A nanobody against a DUF2513 protein from Microcystis aeruginosa

The starting design was a 122-residue nanobody that sat against a DUF2513 domain-containing protein from Microcystis aeruginosa, using all three of its CDR loops. The structures and effects described here were not measured, but predicted by computation and scored where the two proteins meet.

Target sequence: MRRNIDLIRLILLDLEKEIEVDLSSYSDNEVNYHKALLIEAGLLDGNVHYPSTHKTDIPDLVIINRITWEGHEFLDKARSDTVWNKAKSLVKEKGLSLSMDIVKISLGEAVKILFHSFV

Starting nanobody: QVQLQESGGGLVQPGGSLRLSCSASGSIIIIYGGGWYRQALGKQRELVANIQKNGSTYYIDSVKGRFTISRDNAKNMVYLQMNSLKPEDTAVYFCNANARILSGGGGLGNYWGQGTQVTVSS

Modelled complex:
Amino acid sequence: MRRNIDLIRLILLDLEKEIEVDLSSYSDNEVNYHKALLIEAGLLDGNVHYPSTHKTDIPDLVIINRITWEGHEFLDKARSDTVWNKAKSLVKEKGLSLSMDIVKISLGEAVKILFHSFV
Amino acid sequence: QVQLQESGGGLVQPGGSLRLSCSASGSIIIIYGGGWYRQALGKQRELVANIQKNGSTYYIDSVKGRFTISRDNAKNMVYLQMNSLKPEDTAVYFCNANARILSGGGGLGNYWGQGTQVTVSS
Repeated sequence: MRRNIDLIRLILLDLEKEIEVDLSSYSDNEVNYHKALLIEAGLLDGNVHYPSTHKTDIPDLVIINRITWEGHEFLDKARSDTVWNKAKSLVKEKGLSLSMDIVKISLGEAVKILFHSFV
Repeated sequence: QVQLQESGGGLVQPGGSLRLSCSASGSIIIIYGGGWYRQALGKQRELVANIQKNGSTYYIDSVKGRFTISRDNAKNMVYLQMNSLKPEDTAVYFCNANARILSGGGGLGNYWGQGTQVTVSS
């Protein structure tokens, strides 16, 4: 399944939030796949269950225990639409492949650029 | 302090039914996911059923068709309807839920009940 970085952000916002985030436009398979990616990346703590009947990288159940410290630090940058859109723009401009490491780097760079813009 | 409380356990004959309930007490809590685990004497705790925020359900094979998990979003309650009970279902049943404490800045937490005994006598 192709990675969707907007869904990664929406899942974290949904778990953190005081305001409901609507995930109903995404399939259960898409949501479970991305929850497993977030656990693998260390942004969520949880348990991943895969079907025993066939090989797949799509979980049939993901149980989330908590957002990790690293997940909160990621969200502190990614929560702002301004920062998030700038980070995505940086990835696109440089023609980079989407990975959690590239997204993290792009978020850090977006914060630096935008901070200097406010001076 | 958040506590989950199970109720509805007891002694039942094979083929009988029980309904387990899980509720939260303490600070205001929003439950994002809920589940039931069980631990038979001398065995490891195992997942039995889970219900996600969107209503999607999961069951282990040994209980499919006999057990039904549900939740009441307005009351923050999770239920396990257990039909056609077998002696093999004898265990302590634990509620587990992902919930958020509404007192400032709090993230998602994972909470357990103390367990309720279900005994299916042969």

Residues are numbered sequentially along each chain, not by an antibody scheme. The site combined a target strand, D60 to R66, with the helical residues D14 to E16, D28 and K35, and the loop residue K17. Along the strand, the nanobody's Y58 rested on D60 and L61, N50 on L61, framework L47 on I63 and L108 on R66, while N98 and N110 hydrogen-bonded to the backbone. Elsewhere, its N54 and S56 bonded to D28, and K53 formed a salt bridge with D14, close to the like charge of K17. Its Y32 and R100 also met K17.

Each step mutated the baseline, the best design so far, and was compared with it. All mutations were in the nanobody.

The first step, L108F, replaced the CDR3 leucine that lay against the target's R66. Predicted affinity fell sharply, and the model could no longer place the nanobody reliably. Phenylalanine is also hydrophobic, but its rigid ring may have fitted poorly where a branched aliphatic chain had been.

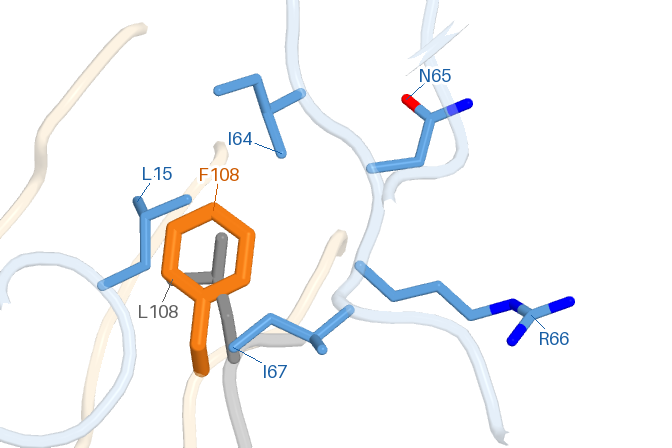
L108F near target L15 and I64 to I67, with the old side chain gray, the new one orange and target residues blue, as in all the close-ups. In every panel, a dashed line is a polar contact in that particular model; the text goes by what most predictions agree on, which may be fewer bonds.

N50T/N110E changed a CDR2 asparagine resting on the target's L61 and a CDR3 asparagine that lay against N65, their backbones hydrogen-bonded. The pair was far inferior by the score, with no dependable binding arrangement. Either the branching of threonine or the length and charge of glutamate could have disturbed the fit along the strand, and their effects could not be separated.

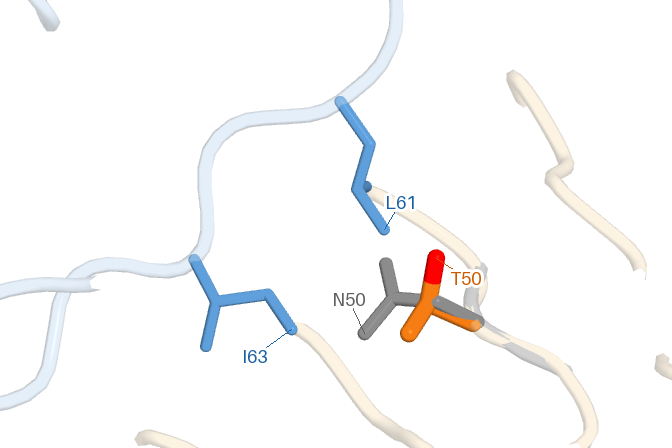
N50T beside target L61 and I63, with the variant overlaid on the earlier pose.

L108D put a negative charge in place of the leucine touching the target's R66. The variant was much less likely to bind, by the model, and its position was uncertain. An acid beside an arginine can form a salt bridge, but aspartate is short and costly to remove from water, and it presumably could not replace leucine's nonpolar contact.

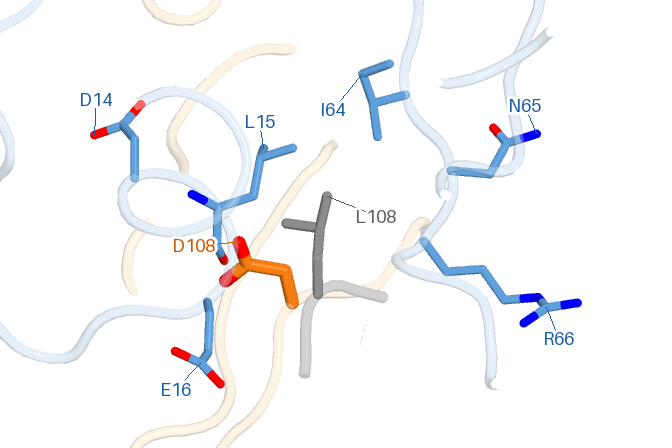
L108D among target D14 to E16 and I64 to R66, overlaid on the earlier pose.

In CDR2, S56A removed the hydroxyl that hydrogen-bonded to the target's D28. The modelled interface deteriorated severely, leaving no trustworthy docking. Alanine is nearly the size of serine but has no side-chain donor, which suggested that the bond to this carboxylate was an important anchor.

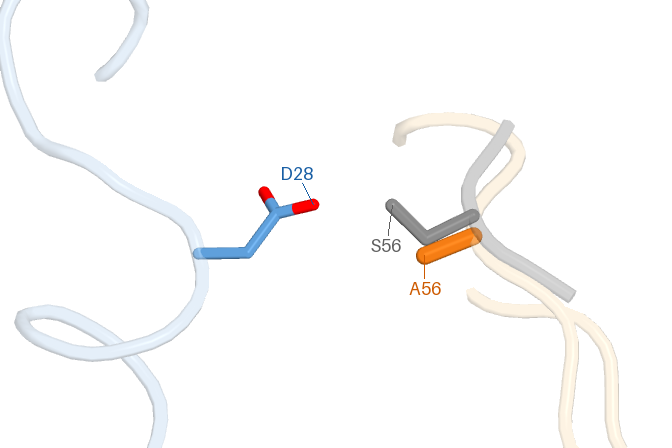
S56A beside target D28.

G107L/L108R altered a CDR3 glycine with no lasting target contact, along with the leucine on the target's R66. This was a far poorer predicted binder, and no convincing complex emerged. The new arginine may have been repelled by R66, or leucine at 107 may have restricted the loop. The step did not distinguish these possibilities.

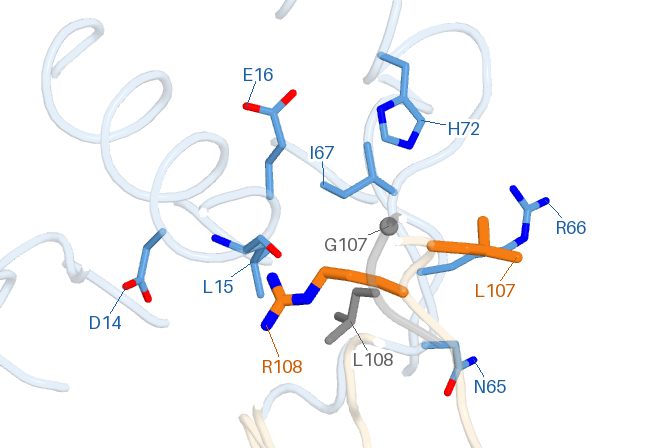
G107L/L108R with target D14 to E16, N65 to I67 and H72, overlaid on the earlier pose.

N110G removed the side chain from the residue that both leaned on the target's N65 and paired with its backbone. Predicted affinity dropped steeply, and the binding mode became unclear. Glycine can still make backbone bonds, so the likely costs were the lost side-chain contact and greater flexibility. Glutamate had appeared here in an unfavorable pair, and this result showed that position 110 was sensitive by itself.

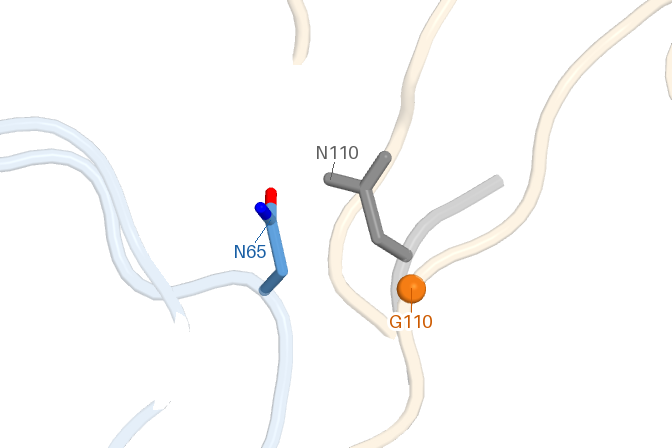
N110G beside target N65.

I28T made a smaller, more polar residue of a CDR1 isoleucine that had no persistent contact with the target. The modelled interface was essentially unchanged. Threonine also stayed clear of the target, so the position probably had little part in recognition.

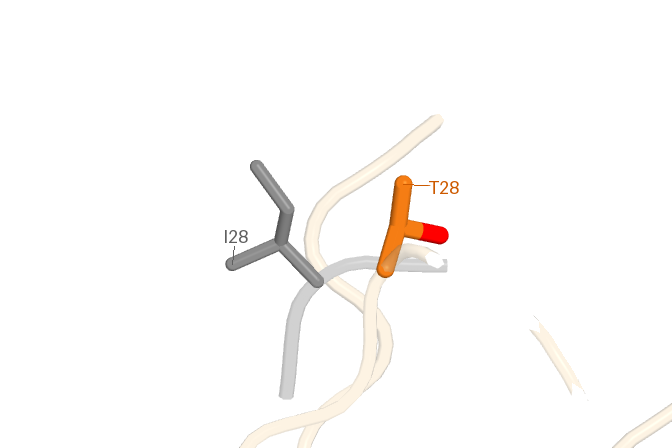
I28T, with no target residue near enough to be drawn.

Y58I exchanged the CDR2 tyrosine lying over the target's D60 and L61 for an aliphatic residue. By the score, the result was greatly inferior, and the model found no orientation it could trust. Isoleucine probably lacked the reach and flat face needed to cover this end of the strand. The starting design was still the baseline.

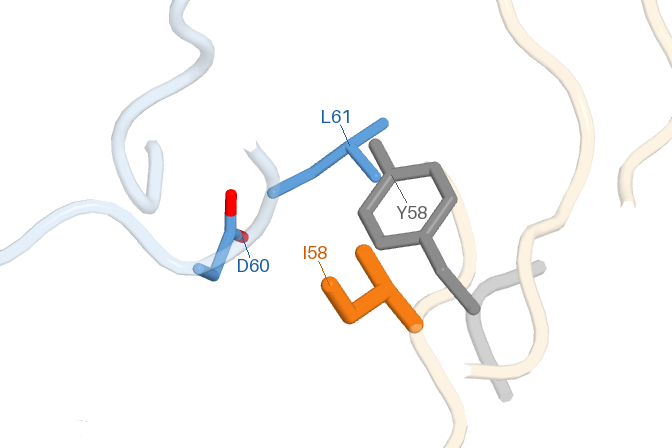
Y58I beside target D60 and L61.

R100W replaced the CDR3 arginine that hydrogen-bonded to the backbone of the target's K17. The modelled interface improved, and the variant became the baseline. Tryptophan settled against E16 and K17, while the nanobody's I30 came to touch K17 and its N110 gained a hydrogen bond to N65. The indole ring plausibly covered the nonpolar stems of these charged target side chains, and it also removed a positive charge from beside a lysine.

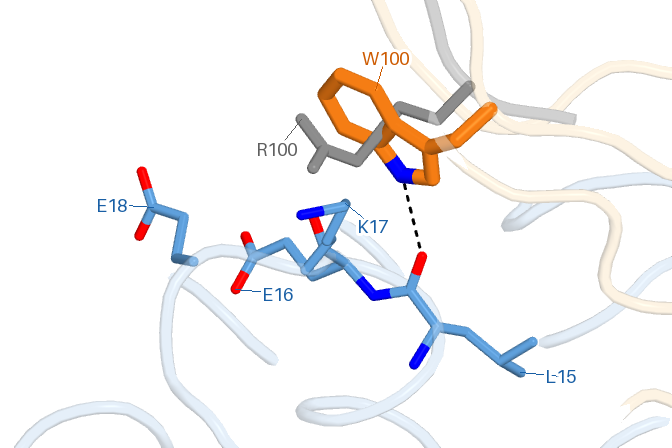
R100W beside target L15, E16, K17 and E18.

G33S added a small side chain to a CDR1 glycine that made no regular contact with the target. The design was a much better predicted binder and was carried forward. Serine made no regular contact either, but the neighboring Y32 gained a hydrogen bond to the target's K35, while N98 lost its bond to the I64 backbone. The benefit therefore seemed indirect. Serine allows fewer backbone conformations than glycine and may have held the tyrosine in a useful position.

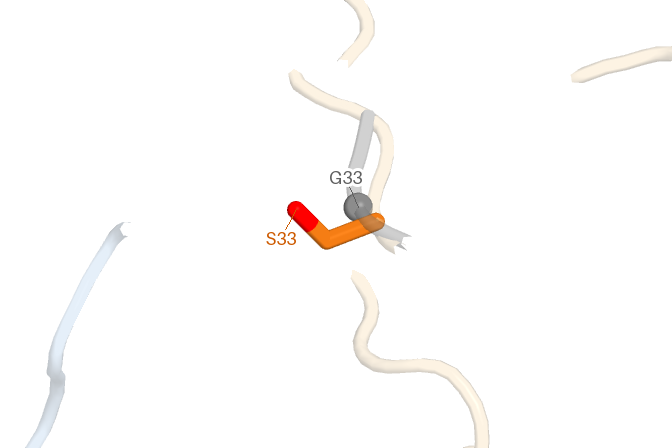
G33S, with no target residue within drawing range.

G107P introduced proline at the CDR3 glycine that stood apart from the target. Predicted affinity held about level, and the baseline was kept. Proline remained out of contact as well. Since the loop accepted so constrained a residue, the earlier G107L/L108R result seemed more likely to stem from position 108, although leucine at 107 was never tested alone.

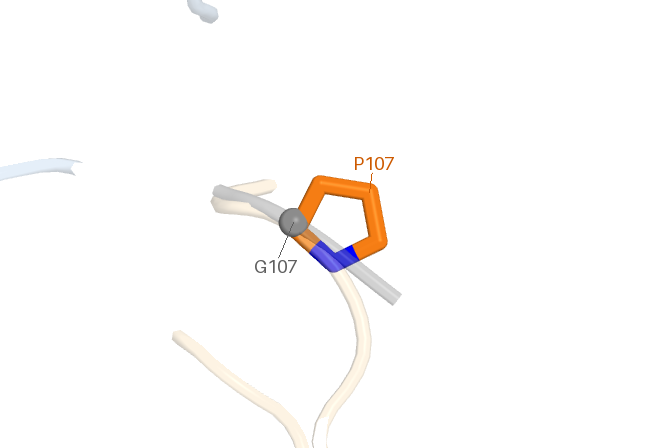
G107P, with no target residue close enough to appear.

W100Y substituted a smaller aromatic residue for the tryptophan, which in this baseline lay against the target's L15 and K17 and bonded to the L15 backbone. The variant was less likely to bind, by the model. Tyrosine kept the same contacts, and the nanobody's N98 even gained bonds to N65 and the I64 backbone. The contacts thus did not explain the decline, though the larger indole may have covered the patch more fully.

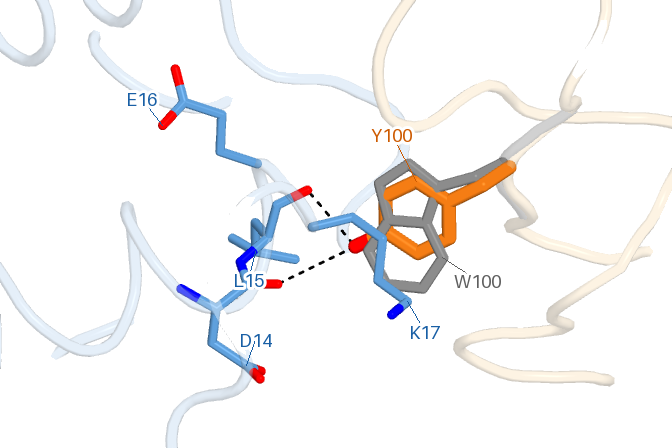
W100Y beside target D14, L15, E16 and K17.

L108M gave a longer, unbranched side chain to the CDR3 leucine, which now rested on the target's I64. The modelled interface deteriorated. Methionine touched both L15 and I64, but the nanobody's N110 lost its close fit against N65. The added reach may have come at that neighbor's expense. With phenylalanine and aspartate also disfavored, albeit on an earlier baseline, leucine's shape seemed to matter as well as its hydrophobicity.

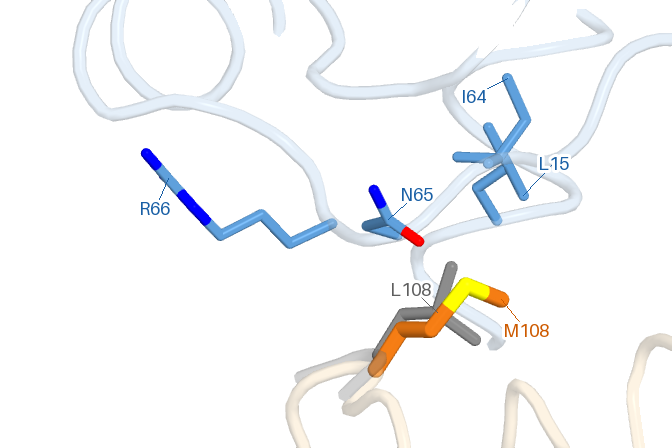
L108M among target L15, I64, N65 and R66.

I28N/W100R changed the noncontacting CDR1 isoleucine and restored arginine in place of the tryptophan on the target's L15 and K17. Predicted affinity fell. N28 stayed away from the target, and R100 touched K17 and bonded to the E16 backbone but no longer met L15. New bonds from the nanobody's Q52 to K35 and N98 to the I64 backbone did not compensate. Given the earlier single mutations at both positions, the loss of tryptophan was the likelier cause.

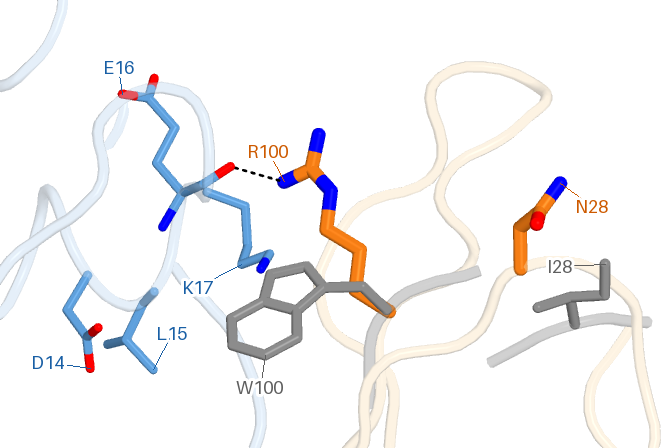
I28N/W100R, with target D14, L15, E16 and K17.

N98S/G109D changed two CDR3 residues at the target strand, where N98 only grazed I63, I64 and N65, and G109 just brushed N65. The combination was superior by the score and became the baseline. S98 hydrogen-bonded to the I64 backbone and D109 formed a salt bridge with R66, while L108 lost its contact with I64. A compact hydroxyl suited the strand edge and an acid suited the arginine, so on this evidence either could have supplied the gain.

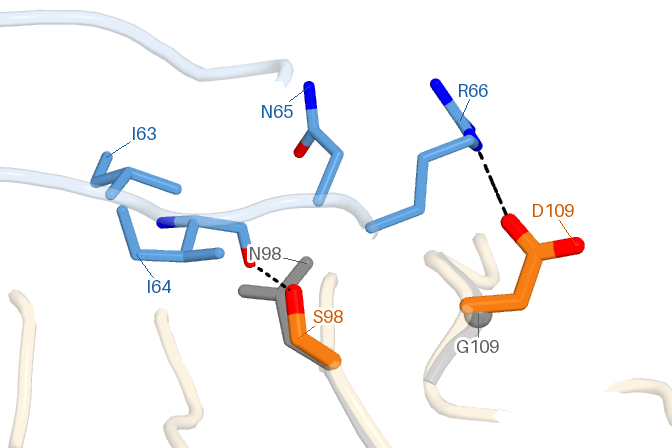
N98S/G109D along target I63, I64, N65 and R66.

S98D placed an acid where serine bonded to the backbone of the target's I64. The design became far less likely to bind, by the model, which gave no reliable placement. Serine and asparagine can both donate a hydrogen bond from the side chain, whereas charged aspartate cannot. It may have been left facing a backbone carbonyl, partly buried and without a partner.

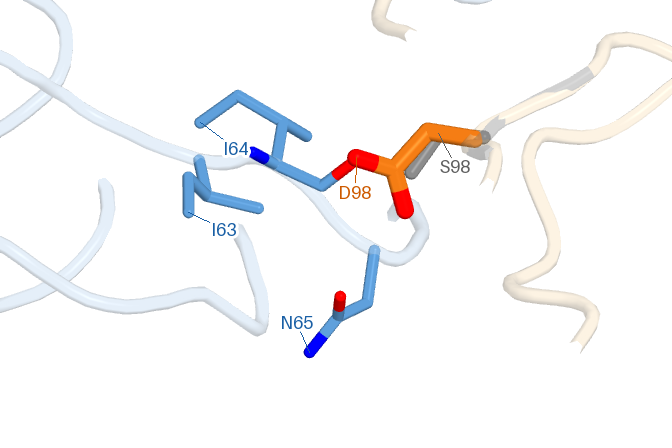
S98D beside target I63, I64 and N65, overlaid on the earlier pose.

D109G reverted the aspartate that formed the salt bridge with the target's R66. The variant was about as good a predicted binder, and the baseline retained D109. Glycine made only glancing contact with N65, so the bridge apparently added little, as is common for ion pairs exposed to water. This reversion pointed to N98S as the main source of the pair's benefit.

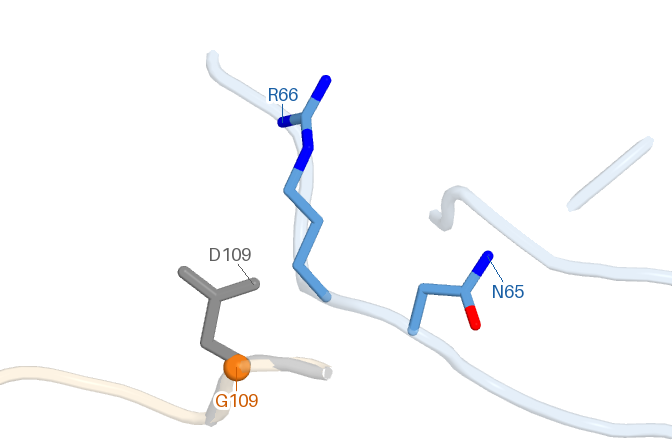
D109G beside target N65 and R66.

I30T put a polar residue in place of the CDR1 isoleucine touching the target's K17. The score showed no appreciable difference, and isoleucine was kept. Threonine maintained the contact, suggesting that a smaller branched side chain was enough there.

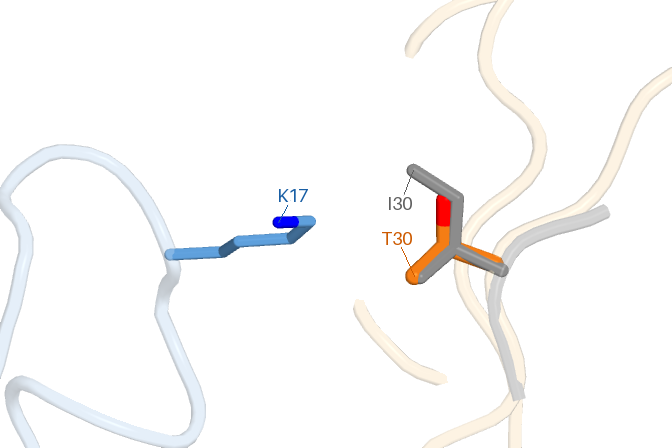
I30T beside target K17.

The best design overall carried G33S/N98S/R100W/G109D. It was a far better predicted binder than the start, with a confidently modelled interface.

Final nanobody: QVQLQESGGGLVQPGGSLRLSCSASGSIIIIYSGGWYRQALGKQRELVANIQKNGSTYYIDSVKGRFTISRDNAKNMVYLQMNSLKPEDTAVYFCNASAWILSGGGGLDNYWGQGTQVTVSS

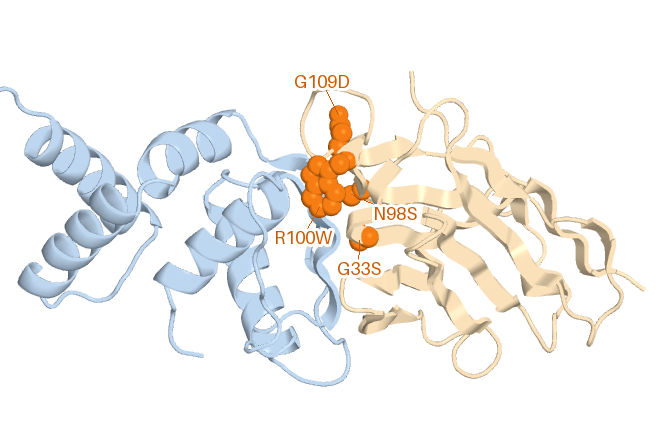
The final complex, with the target pale blue, the nanobody pale orange and side chains that differ from the start as orange spheres.

For this target, the predictions favored a close fit along the strand. That meant the nanobody's Y58 over D60 and L61, a small neutral donor such as S98 at the I64 backbone, and N110 against N65. Leucine was preferred at 108, although it had no steady contact in the final model. Away from the strand, they favored the S56 hydroxyl at the target's D28, a large aromatic W100 on L15 and K17, and serine at 33, which probably helped Y32 reach K35. The nanobody's N50 on L61, Q52 at the V62 backbone, K53 at D14 and N54 at D28 completed the interface but were not tested individually.

The models argued against an acid at 98 or 108, phenylalanine or methionine at 108, arginine or tyrosine at 100, and trimming the side chains at 56, 58 or 110. Positions 28, 30, 107 and 109 tolerated the single substitutions tried, and the salt bridge to the target's R66 appeared optional. Shape and well-placed neutral hydrogen-bond donors counted for more in these predictions than added charge.